# Nanobody mutations against anthranilate synthase component II

The target is anthranilate synthase component II from Porphyromonas, possibly a single domain of it.

Target sequence: MREVLFIDNHDSFVYNIVELWRRYVEHSLRVCSIDEAERQDLSAVAGVLLSPGPGLPSELPSLMRLIDRCVRSPEPVPLLGICLGHQAIAEYCGGRLLHLSLPSHGMASSLDILCHRAALQGVPEGSVVGRYHSWVVDHEHLPNCLEPLAMSSEDGSLMALRHRDLPMWGLQFHPESIITHRGERYLKNWADTLMY

Starting nanobody, numbered sequentially rather than by an antibody scheme: QVQLVESGGGLVQAGDSLRLSCAASGLFSSSVSLGWFRQAPGREREFVASITSNGIANYGTDSVKGRFAISRDNAKNTMYLQMNSLKPEDTAVYYCAADGAPSPYYLIVYWGQGTQVTVSS

Structure prediction before any mutation:
Amino acid sequence: MREVLFIDNHDSFVYNIVELWRRYVEHSLRVCSIDEAERQDLSAVAGVLLSPGPGLPSELPSLMRLIDRCVRSPEPVPLLGICLGHQAIAEYCGGRLLHLSLPSHGMASSLDILCHRAALQGVPEGSVVGRYHSWVVDHEHLPNCLEPLAMSSEDGSLMALRHRDLPMWGLQFHPESIITHRGERYLKNWADTLMY
Amino acid sequence: QVQLVESGGGLVQAGDSLRLSCAASGLFSSSVSLGWFRQAPGREREFVASITSNGIANYGTDSVKGRFAISRDNAKNTMYLQMNSLKPEDTAVYYCAADGAPSPYYLIVYWGQGTQVTVSS
Repeated sequence: MREVLFIDNHDSFVYNIVELWRRYVEHSLRVCSIDEAERQDLSAVAGVLLSPGPGLPSELPSLMRLIDRCVRSPEPVPLLGICLGHQAIAEYCGGRLLHLSLPSHGMASSLDILCHRAALQGVPEGSVVGRYHSWVVDHEHLPNCLEPLAMSSEDGSLMALRHRDLPMWGLQFHPESIITHRGERYLKNWADTLMY
Repeated sequence: QVQLVESGGGLVQAGDSLRLSCAASGLFSSSVSLGWFRQAPGREREFVASITSNGIANYGTDSVKGRFAISRDNAKNTMYLQMNSLKPEDTAVYYCAADGAPSPYYLIVYWGQGTQVTVSS
């Protein structure tokens, strides 16, 4: 049985994402470091979940190499990126990040849903999500290969995206936050696309 | 060290009001969101209400909107849930929760021990 790899570069904490996944998502998940992932045979995994984390994607070349390996595999490996991981996917595809003038820490956004597909399948308009970030993907210069799925009603920040052709999804918000109502459904929507 | 302690639960009659309190310690060195969840026997834990670091409240199901009100007093490090027009369906253990960010990399959710609310018909 092929597992989902949850990429965690810092293993000193128990992530609520992992607990949320294991509680509500039936697909097997294994936590591993980026170094372990570089040694992993990607044809043997169902998908790769990119965690939140420090800094900017340009500061983590190993993360960018892992994304490249997933994309270049004979069958592209499904990717879901959360916060930092979402930003890494966007930058890999040619997008760029903007620094927020007012950091979003412990804040909520209501989703303005542009497309009820991918991570947003079955998600009601105005669903509330929790935000913990200082950077956002520049949606005004989003590469054509990326489709915006949802925006913040409050500040217009890009909250979710997918690649139009490749199995790559991103969420700027934290599904595991207490602010994010029914946060498990975003993870389930991705997991339902994976093969065993 | 983060600690969340709920109080104010009890046994009441349908139509009564209760006010739950959550005393938080160790949280106010950072901006955090707070919330209330509940779990009835044999059911999944469900979201009741949350309040952002700047005081914006959000509510769960339609059945709680208009009856429950969440608030916070940052000077006292305390969050409240005012529950009005209580129904037997509101019977549950109520948990205080907080999004914690002990570092810029990780989001950890902290939970209280819970306080029982029982509403007789």

Every structure and change in binding here is computed, not measured.

## Asp99 and the CDR2 contact

The first mutant is D99Q. The binder's Asp99, in CDR3, nestles against target Tyr132, Ser177 and Ile178, hydrogen bonding to the tyrosine, the serine and the isoleucine's backbone. The predicted binding call for D99Q is a large loss. The mutant cannot be placed reliably on the target. Glutamine is longer and uncharged, and either difference could upset such a closely arranged polar site.

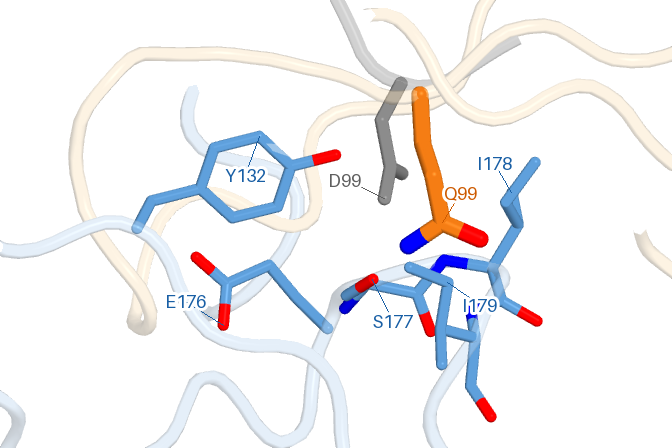
D99Q laid onto the earlier pose beside target Tyr132 and Glu176 to Ile179, with the old side chain gray, the new one orange and target residues blue. Throughout, dashed lines are the polar contacts of just the one model drawn; the text goes by what most predictions agree on, which may be fewer bonds.

N54S shortens a CDR2 residue that rests on target Met107. The computed verdict is neutral, so the parent sequence stays. Ser54 makes no lasting contact, and the binder's Ser53 loses its backbone hydrogen bond to target Gly106. Apparently this edge tolerates some loosening.

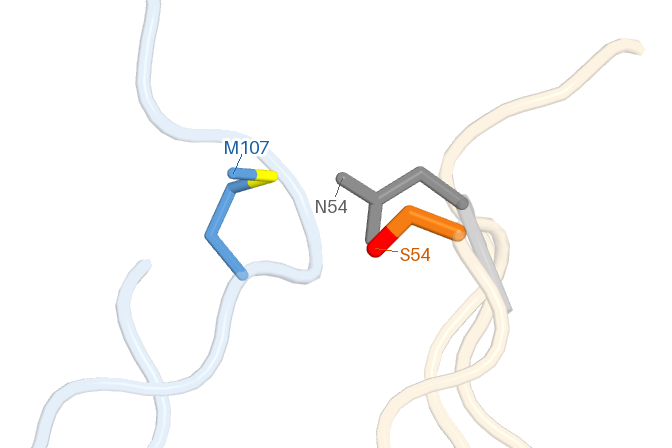
N54S beside target Met107.

## CDR3 between target Phe13 and Tyr132

Y106L replaces a CDR3 tyrosine that lies against target His10, Phe13 and Tyr15 and hydrogen bonds to the His10 backbone. The predicted affinity class is unaltered, and the mutation is not kept. Leu106 retains only the Tyr15 contact, which suggests that the ring and hydroxyl add little net benefit in this parent sequence.

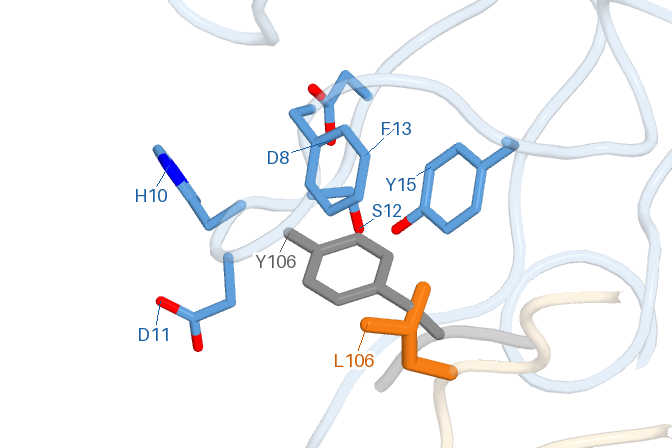
Y106L among target Asp8, His10 to Phe13, and Tyr15.

The next mutant combines S31I, L34Y and L107R. In CDR1, Ser31 and Leu34 graze target His105 and Ile178 respectively, while CDR3's Leu107 sits against target Tyr132, His174, Glu176 and Ser177. Carrying all three, the binder is predicted to bind far worse than the parent sequence. No dependable pose emerges. Arginine may be hard to bury even near a glutamate, but tyrosine at 34 could equally crowd the nanobody's core.

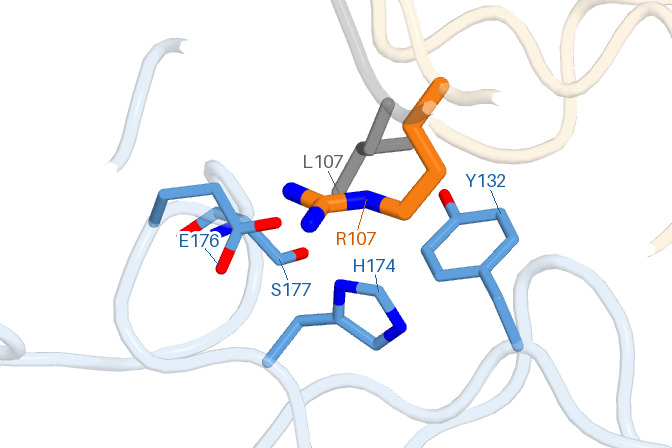
L107R laid onto the earlier pose beside target Tyr132, His174, Glu176 and Ser177.

I108L moves the branch point of a CDR3 side chain touching target Phe13. The modelled binding call is no change, and Ile108 stays. Leucine meets the same ring, so either hydrophobic shape seems to serve.

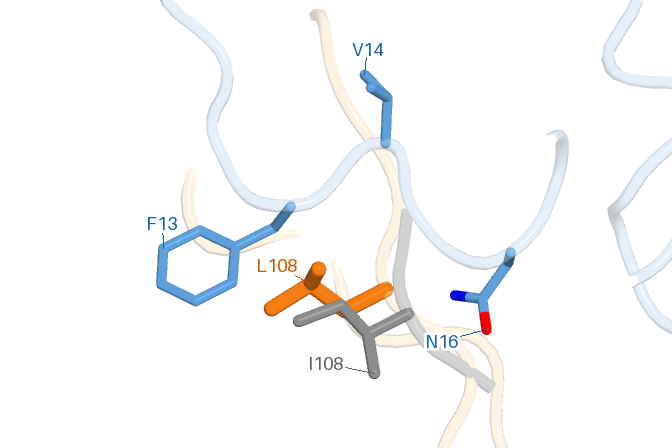
I108L near target Phe13, Val14 and Asn16.

Y105G removes a CDR3 ring that leans on target Gly53 and Pro54. Here the predicted verdict is a gain, and the mutant becomes the parent sequence. Gly105 forms a backbone-to-backbone hydrogen bond with target Gly53. Losing the ring and gaining flexibility probably lets the two main chains approach each other.

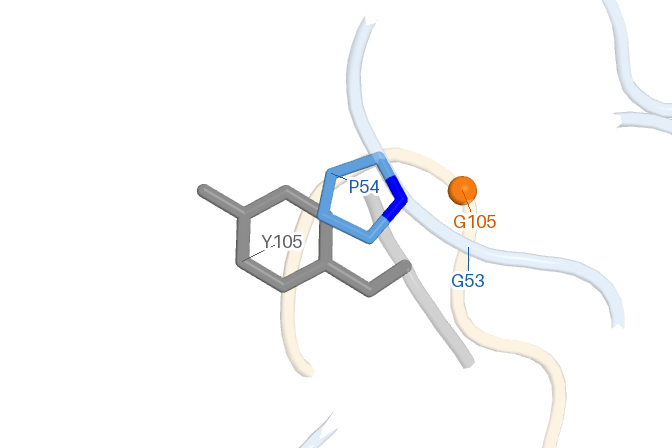
Y105G beside target Gly53 and Pro54.

A101L enlarges a CDR3 alanine that has no persistent target contact. The computed affinity class is improved, and Leu101 joins Gly105 in the parent sequence. The leucine reaches target Tyr132, plausibly covering exposed aromatic surface. Nearby, the binder's Pro104 meets target Pro54 and its Leu107 gains a backbone hydrogen bond with target Asn16, although Tyr106 leaves target Phe13.

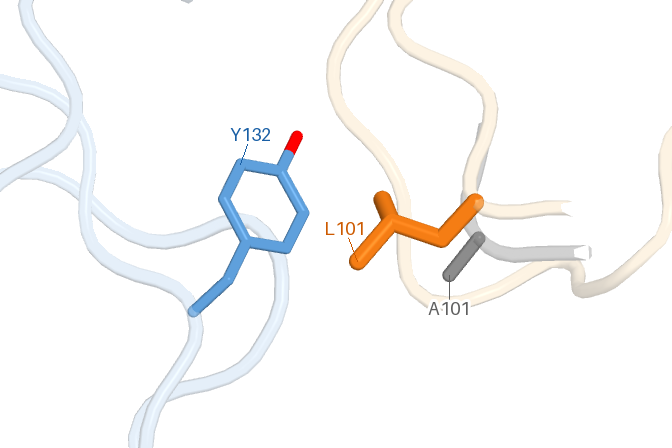
A101L beside target Tyr132.

## CDR1 and CDR3 around target Tyr132 and Ile178

D99E keeps the charge but lengthens the binder side chain bonded to target Tyr132, Ser177 and the Ile178 backbone. With it, the binder is expected to bind far worse than the parent sequence, and it is dropped. Glu99 keeps those bonds, but the binder's Ser33 loses its backbone bond to Tyr132 and its contact with Ile178, and its Thr52 leaves target Ala108. As glutamine also fared badly, the extra methylene is the likely problem.

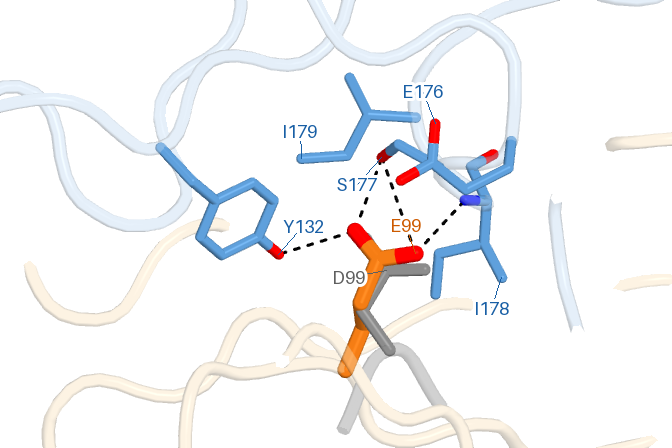
D99E beside target Tyr132 and Glu176 to Ile179.

S33N, Y106W and L107I come together. The binder's Ser33 hydrogen bonds to target Gly106 and Tyr132 and touches Ile178 and Ile179. Its Tyr106 contacts target His10, Tyr15, Gly53 and Pro54, and its Leu107 holds the site by Tyr132 and the bond to Asn16. The predicted call is a large loss. Asn33 gives up the Ile178 contact and the backbone bond to Tyr132, Trp106 shifts toward target Asp11 and Phe13, and Ile107 lacks the Asn16 bond. Added bulk may be responsible, but no mutation can be singled out.

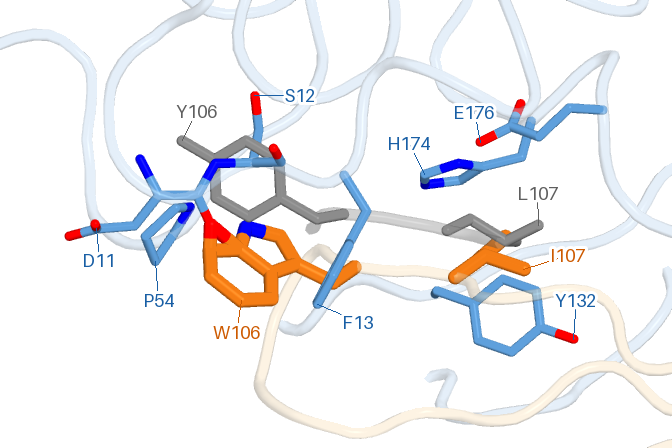
Y106W and L107I among target Asp11 to Phe13, Pro54, Tyr132, His174 and Glu176.

Another mutant combines S33G, D99N and V109I. The binder's Ser33 and Asp99 both bond to target Tyr132, and its Val109, in CDR3, touches target Asn16 and Ile178. The computed verdict is a heavy loss. Gly33 only skims the surface, Asn99 no longer bonds to Tyr132, and CDR2's Thr52 pulls away from target Met107 and Ala108. Ile109 adds a backbone bond to Asn16. Dismantling the network around Tyr132 is a plausible cause, though these mutations are not separated here.

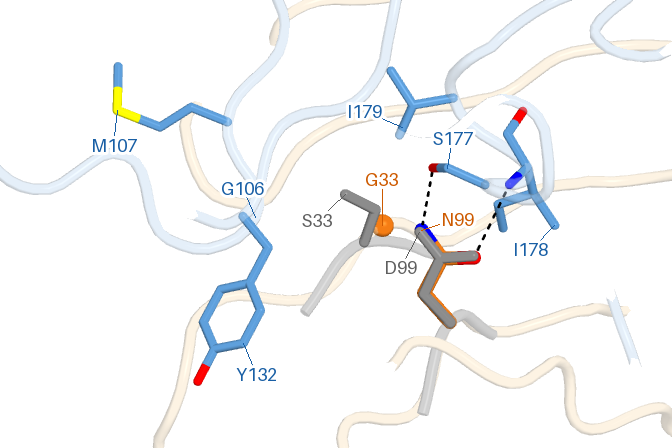
D99N and S33G near target Gly106, Met107, Tyr132 and Ser177 to Ile179.

S31I, L34K and P102F span CDR1 and CDR3. The binder's Ser31 brushes target His105, Gly106 and Tyr132, its Leu34 brushes Ile178, and its Pro102 rests on Phe13. The predicted affinity class is severely compromised. Neither Ile31 nor Phe102 holds a target contact, and Lys34 remains marginal. Charge at a normally inward-facing position or the loss of proline's rigidity could each explain this.

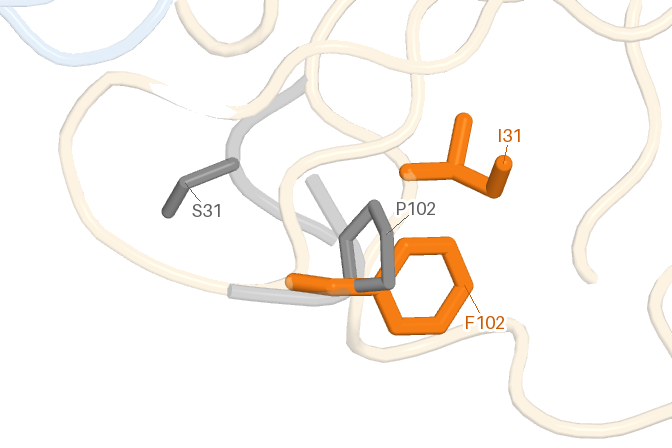
S31I and P102F, with the old binder laid onto the new pose and no target residue close enough to draw.

## CDR3 along target Phe13, Asn16 and Pro54

V109I now comes alone, adding a carbon where the binder meets target Asn16 and Ile178. This mutant is predicted to bind worse than the parent sequence, so Val109 stays. Isoleucine keeps both contacts, but framework Phe47 leaves target His181 and the binder's Leu107 loses its Asn16 bond. The space seems sized for valine.

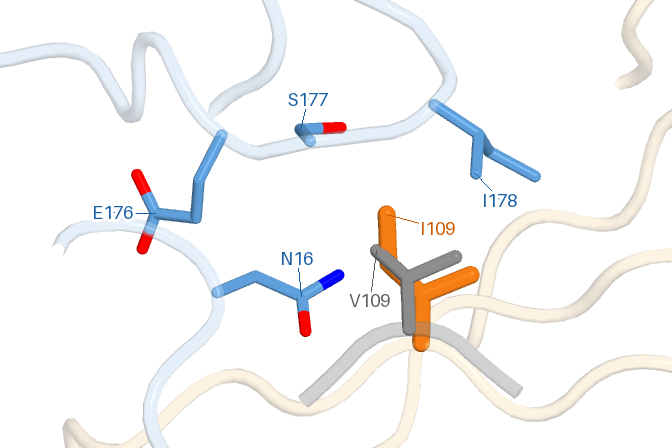
V109I beside target Asn16 and Glu176 to Ile178.

P104S replaces the CDR3 proline that rests on target Pro54. The modelled binding call is a large loss. Ser104 touches target Phe13 instead, and the binder's Leu107 again loses its bond to Asn16. The change of partner suggests a rearranged loop, with proline having supplied both shape and a nonpolar contact.

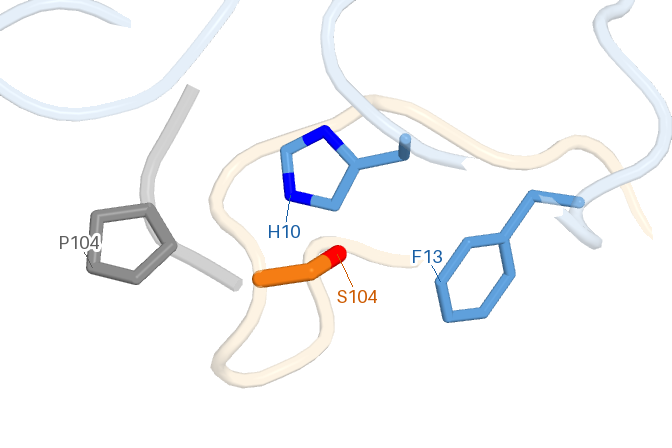
P104S near target His10 and Phe13, with the old binder laid onto the new pose.

P102I swaps the binder proline on target Phe13 for another hydrophobic residue. The predicted verdict is a steep loss. Ile102 still meets Phe13, while the binder's Leu107 loses its Asn16 bond. The contacts hardly explain so large a drop, but proline's restraint on the backbone may, which would also fit the mutant carrying P102F.

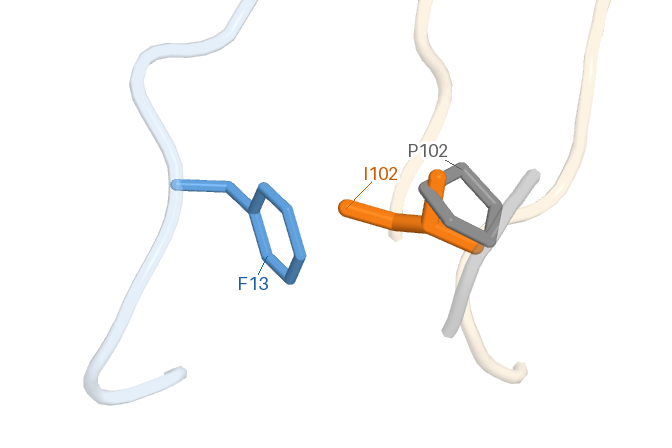
P102I beside target Phe13.

Y106W, on its own, enlarges the binder ring that touches target His10, Tyr15, Gly53 and Pro54. The computed affinity class is compromised, and Tyr106 stays. Trp106 keeps His10 and Tyr15 and picks up Phe13, but leaves Gly53 and Pro54, and the bond from binder Leu107 to target Asn16 disappears. Given that leucine was tolerated earlier, the indole is probably too bulky.

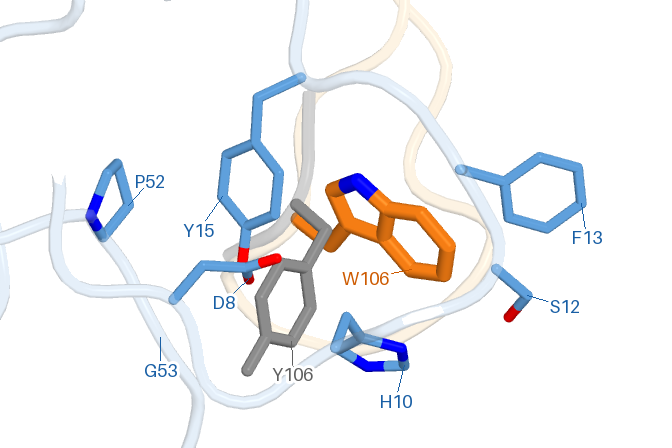
Y106W among target Asp8, His10, Ser12, Phe13, Tyr15, Pro52 and Gly53.

## The CDR loops and the surface around target Tyr132

S29V, V32N and L107I form the next mutant. In CDR1, Ser29 has no regular target contact and Val32 grazes target Gly106 and Tyr132. The binder's Leu107 touches target Tyr132, His174, Glu176 and Ser177 and bonds to Asn16. Carrying these mutations, the binder is predicted to bind better, and all three enter the parent sequence.

Val29 and Asn32 make no lasting target contact. Ile107 gives up His174 and the Asn16 bond, so that bond is evidently dispensable, and the binder's Ser33 lets go of Tyr132 and Ile178. In exchange, its Gly105 backbone bonds to target His174, and its Ser103 and Tyr106 reach Phe13. A reseated CDR3 may explain the gain, but L107I also appeared in a losing mutant and cannot take the credit alone.

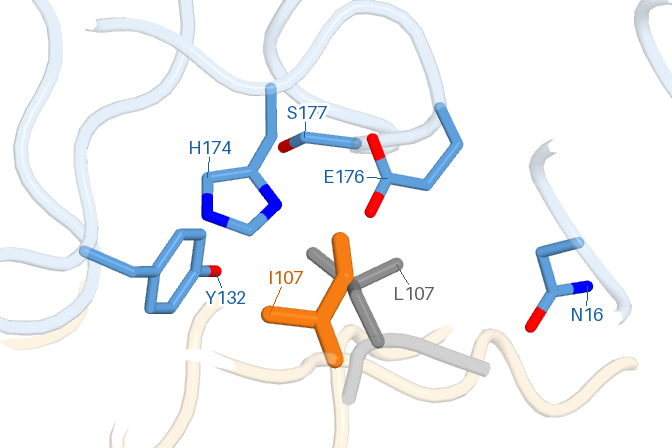
L107I beside target Asn16, Tyr132, His174, Glu176 and Ser177.

D99E returns in this new background, where the binder's Asp99 still bonds to target Tyr132, Ser177 and the Ile178 backbone. The predicted call is a large loss. Glu99 again preserves those bonds, and the small shifts elsewhere do not account for the result. The repeat supports the inference that side-chain length matters here.

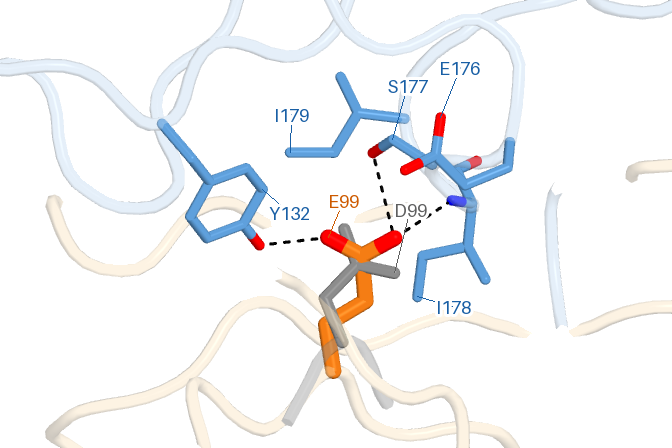
D99E in the new background, beside target Tyr132 and Glu176 to Ile179.

N54T, P102G and Y106L touch both CDR2 and CDR3. The binder's Asn54 rests on target Met107 and its Pro102 on Phe13. Its Tyr106 now lies among target Asp11, Phe13, Val14 and Pro52 to Pro54, bonding to the Pro52 backbone. The computed verdict is a severe loss. The binder adopts a different pose, with Thr54 and Leu106 out of steady contact and the Gly102 backbone bonded to target Tyr92. Losing the proline is a reasonable suspect, but Tyr106 has new partners and may matter more than before.

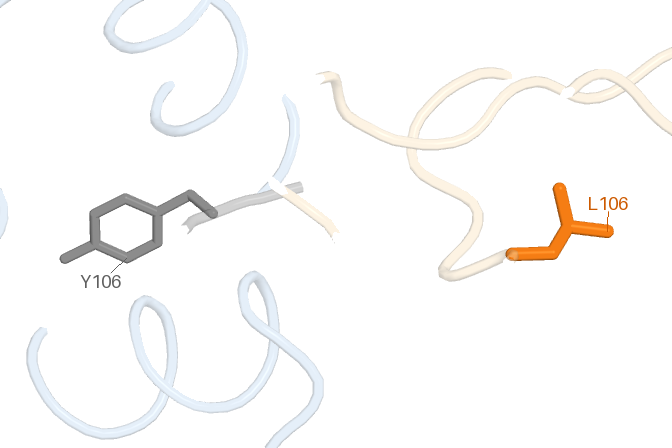
Y106L, with the old binder laid onto the new pose and no target residue close enough to draw.

## The whole interface

The best design carries S29V, V32N, A101L, Y105G and L107I. It is predicted to bind far better than the starting nanobody, with a confidently modelled interface.

Final sequence: QVQLVESGGGLVQAGDSLRLSCAASGLFVSSNSLGWFRQAPGREREFVASITSNGIANYGTDSVKGRFAISRDNAKNTMYLQMNSLKPEDTAVYYCAADGLPSPGYIIVYWGQGTQVTVSS

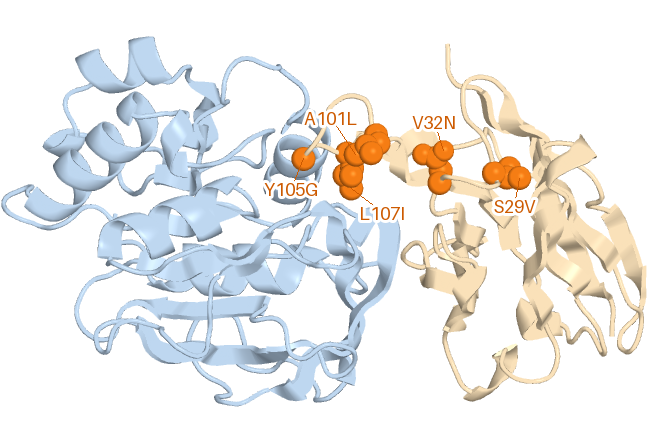
The final complex, with the target pale blue, the binder pale orange and side chains that differ from the start as orange spheres.

The predictions favor a binder that holds the target's Tyr132, Ser177 and Ile178 with a short aspartate at 99. Around it they favor leucine at 101 against target Tyr132, leucine or isoleucine at 107, and valine at 109 between target Asn16 and Ile178. The CDR3 tip does best with prolines at 102 and 104, against target Phe13 and Pro54, and glycine at 105, whose backbone can hydrogen bond to the target. Tyrosine suits 106, and either isoleucine or leucine serves at 108.

Outside CDR3, the binder's Ser33, Thr52 and Ser53 meet the target's His105 to Ala108 strand, while position 54 tolerates serine. Framework Phe37 and Phe47 cover target Ile178 and His181, and Glu44 forms a salt bridge with target Arg23, though these framework residues were never varied.

The predictions argue against lengthening residue 99, replacing either CDR3 proline, or adding bulk at 106 or 109. Changes at binder positions 31, 33 and 34, and arginine at 107, appeared only in unfavorable combinations, so their individual costs remain uncertain.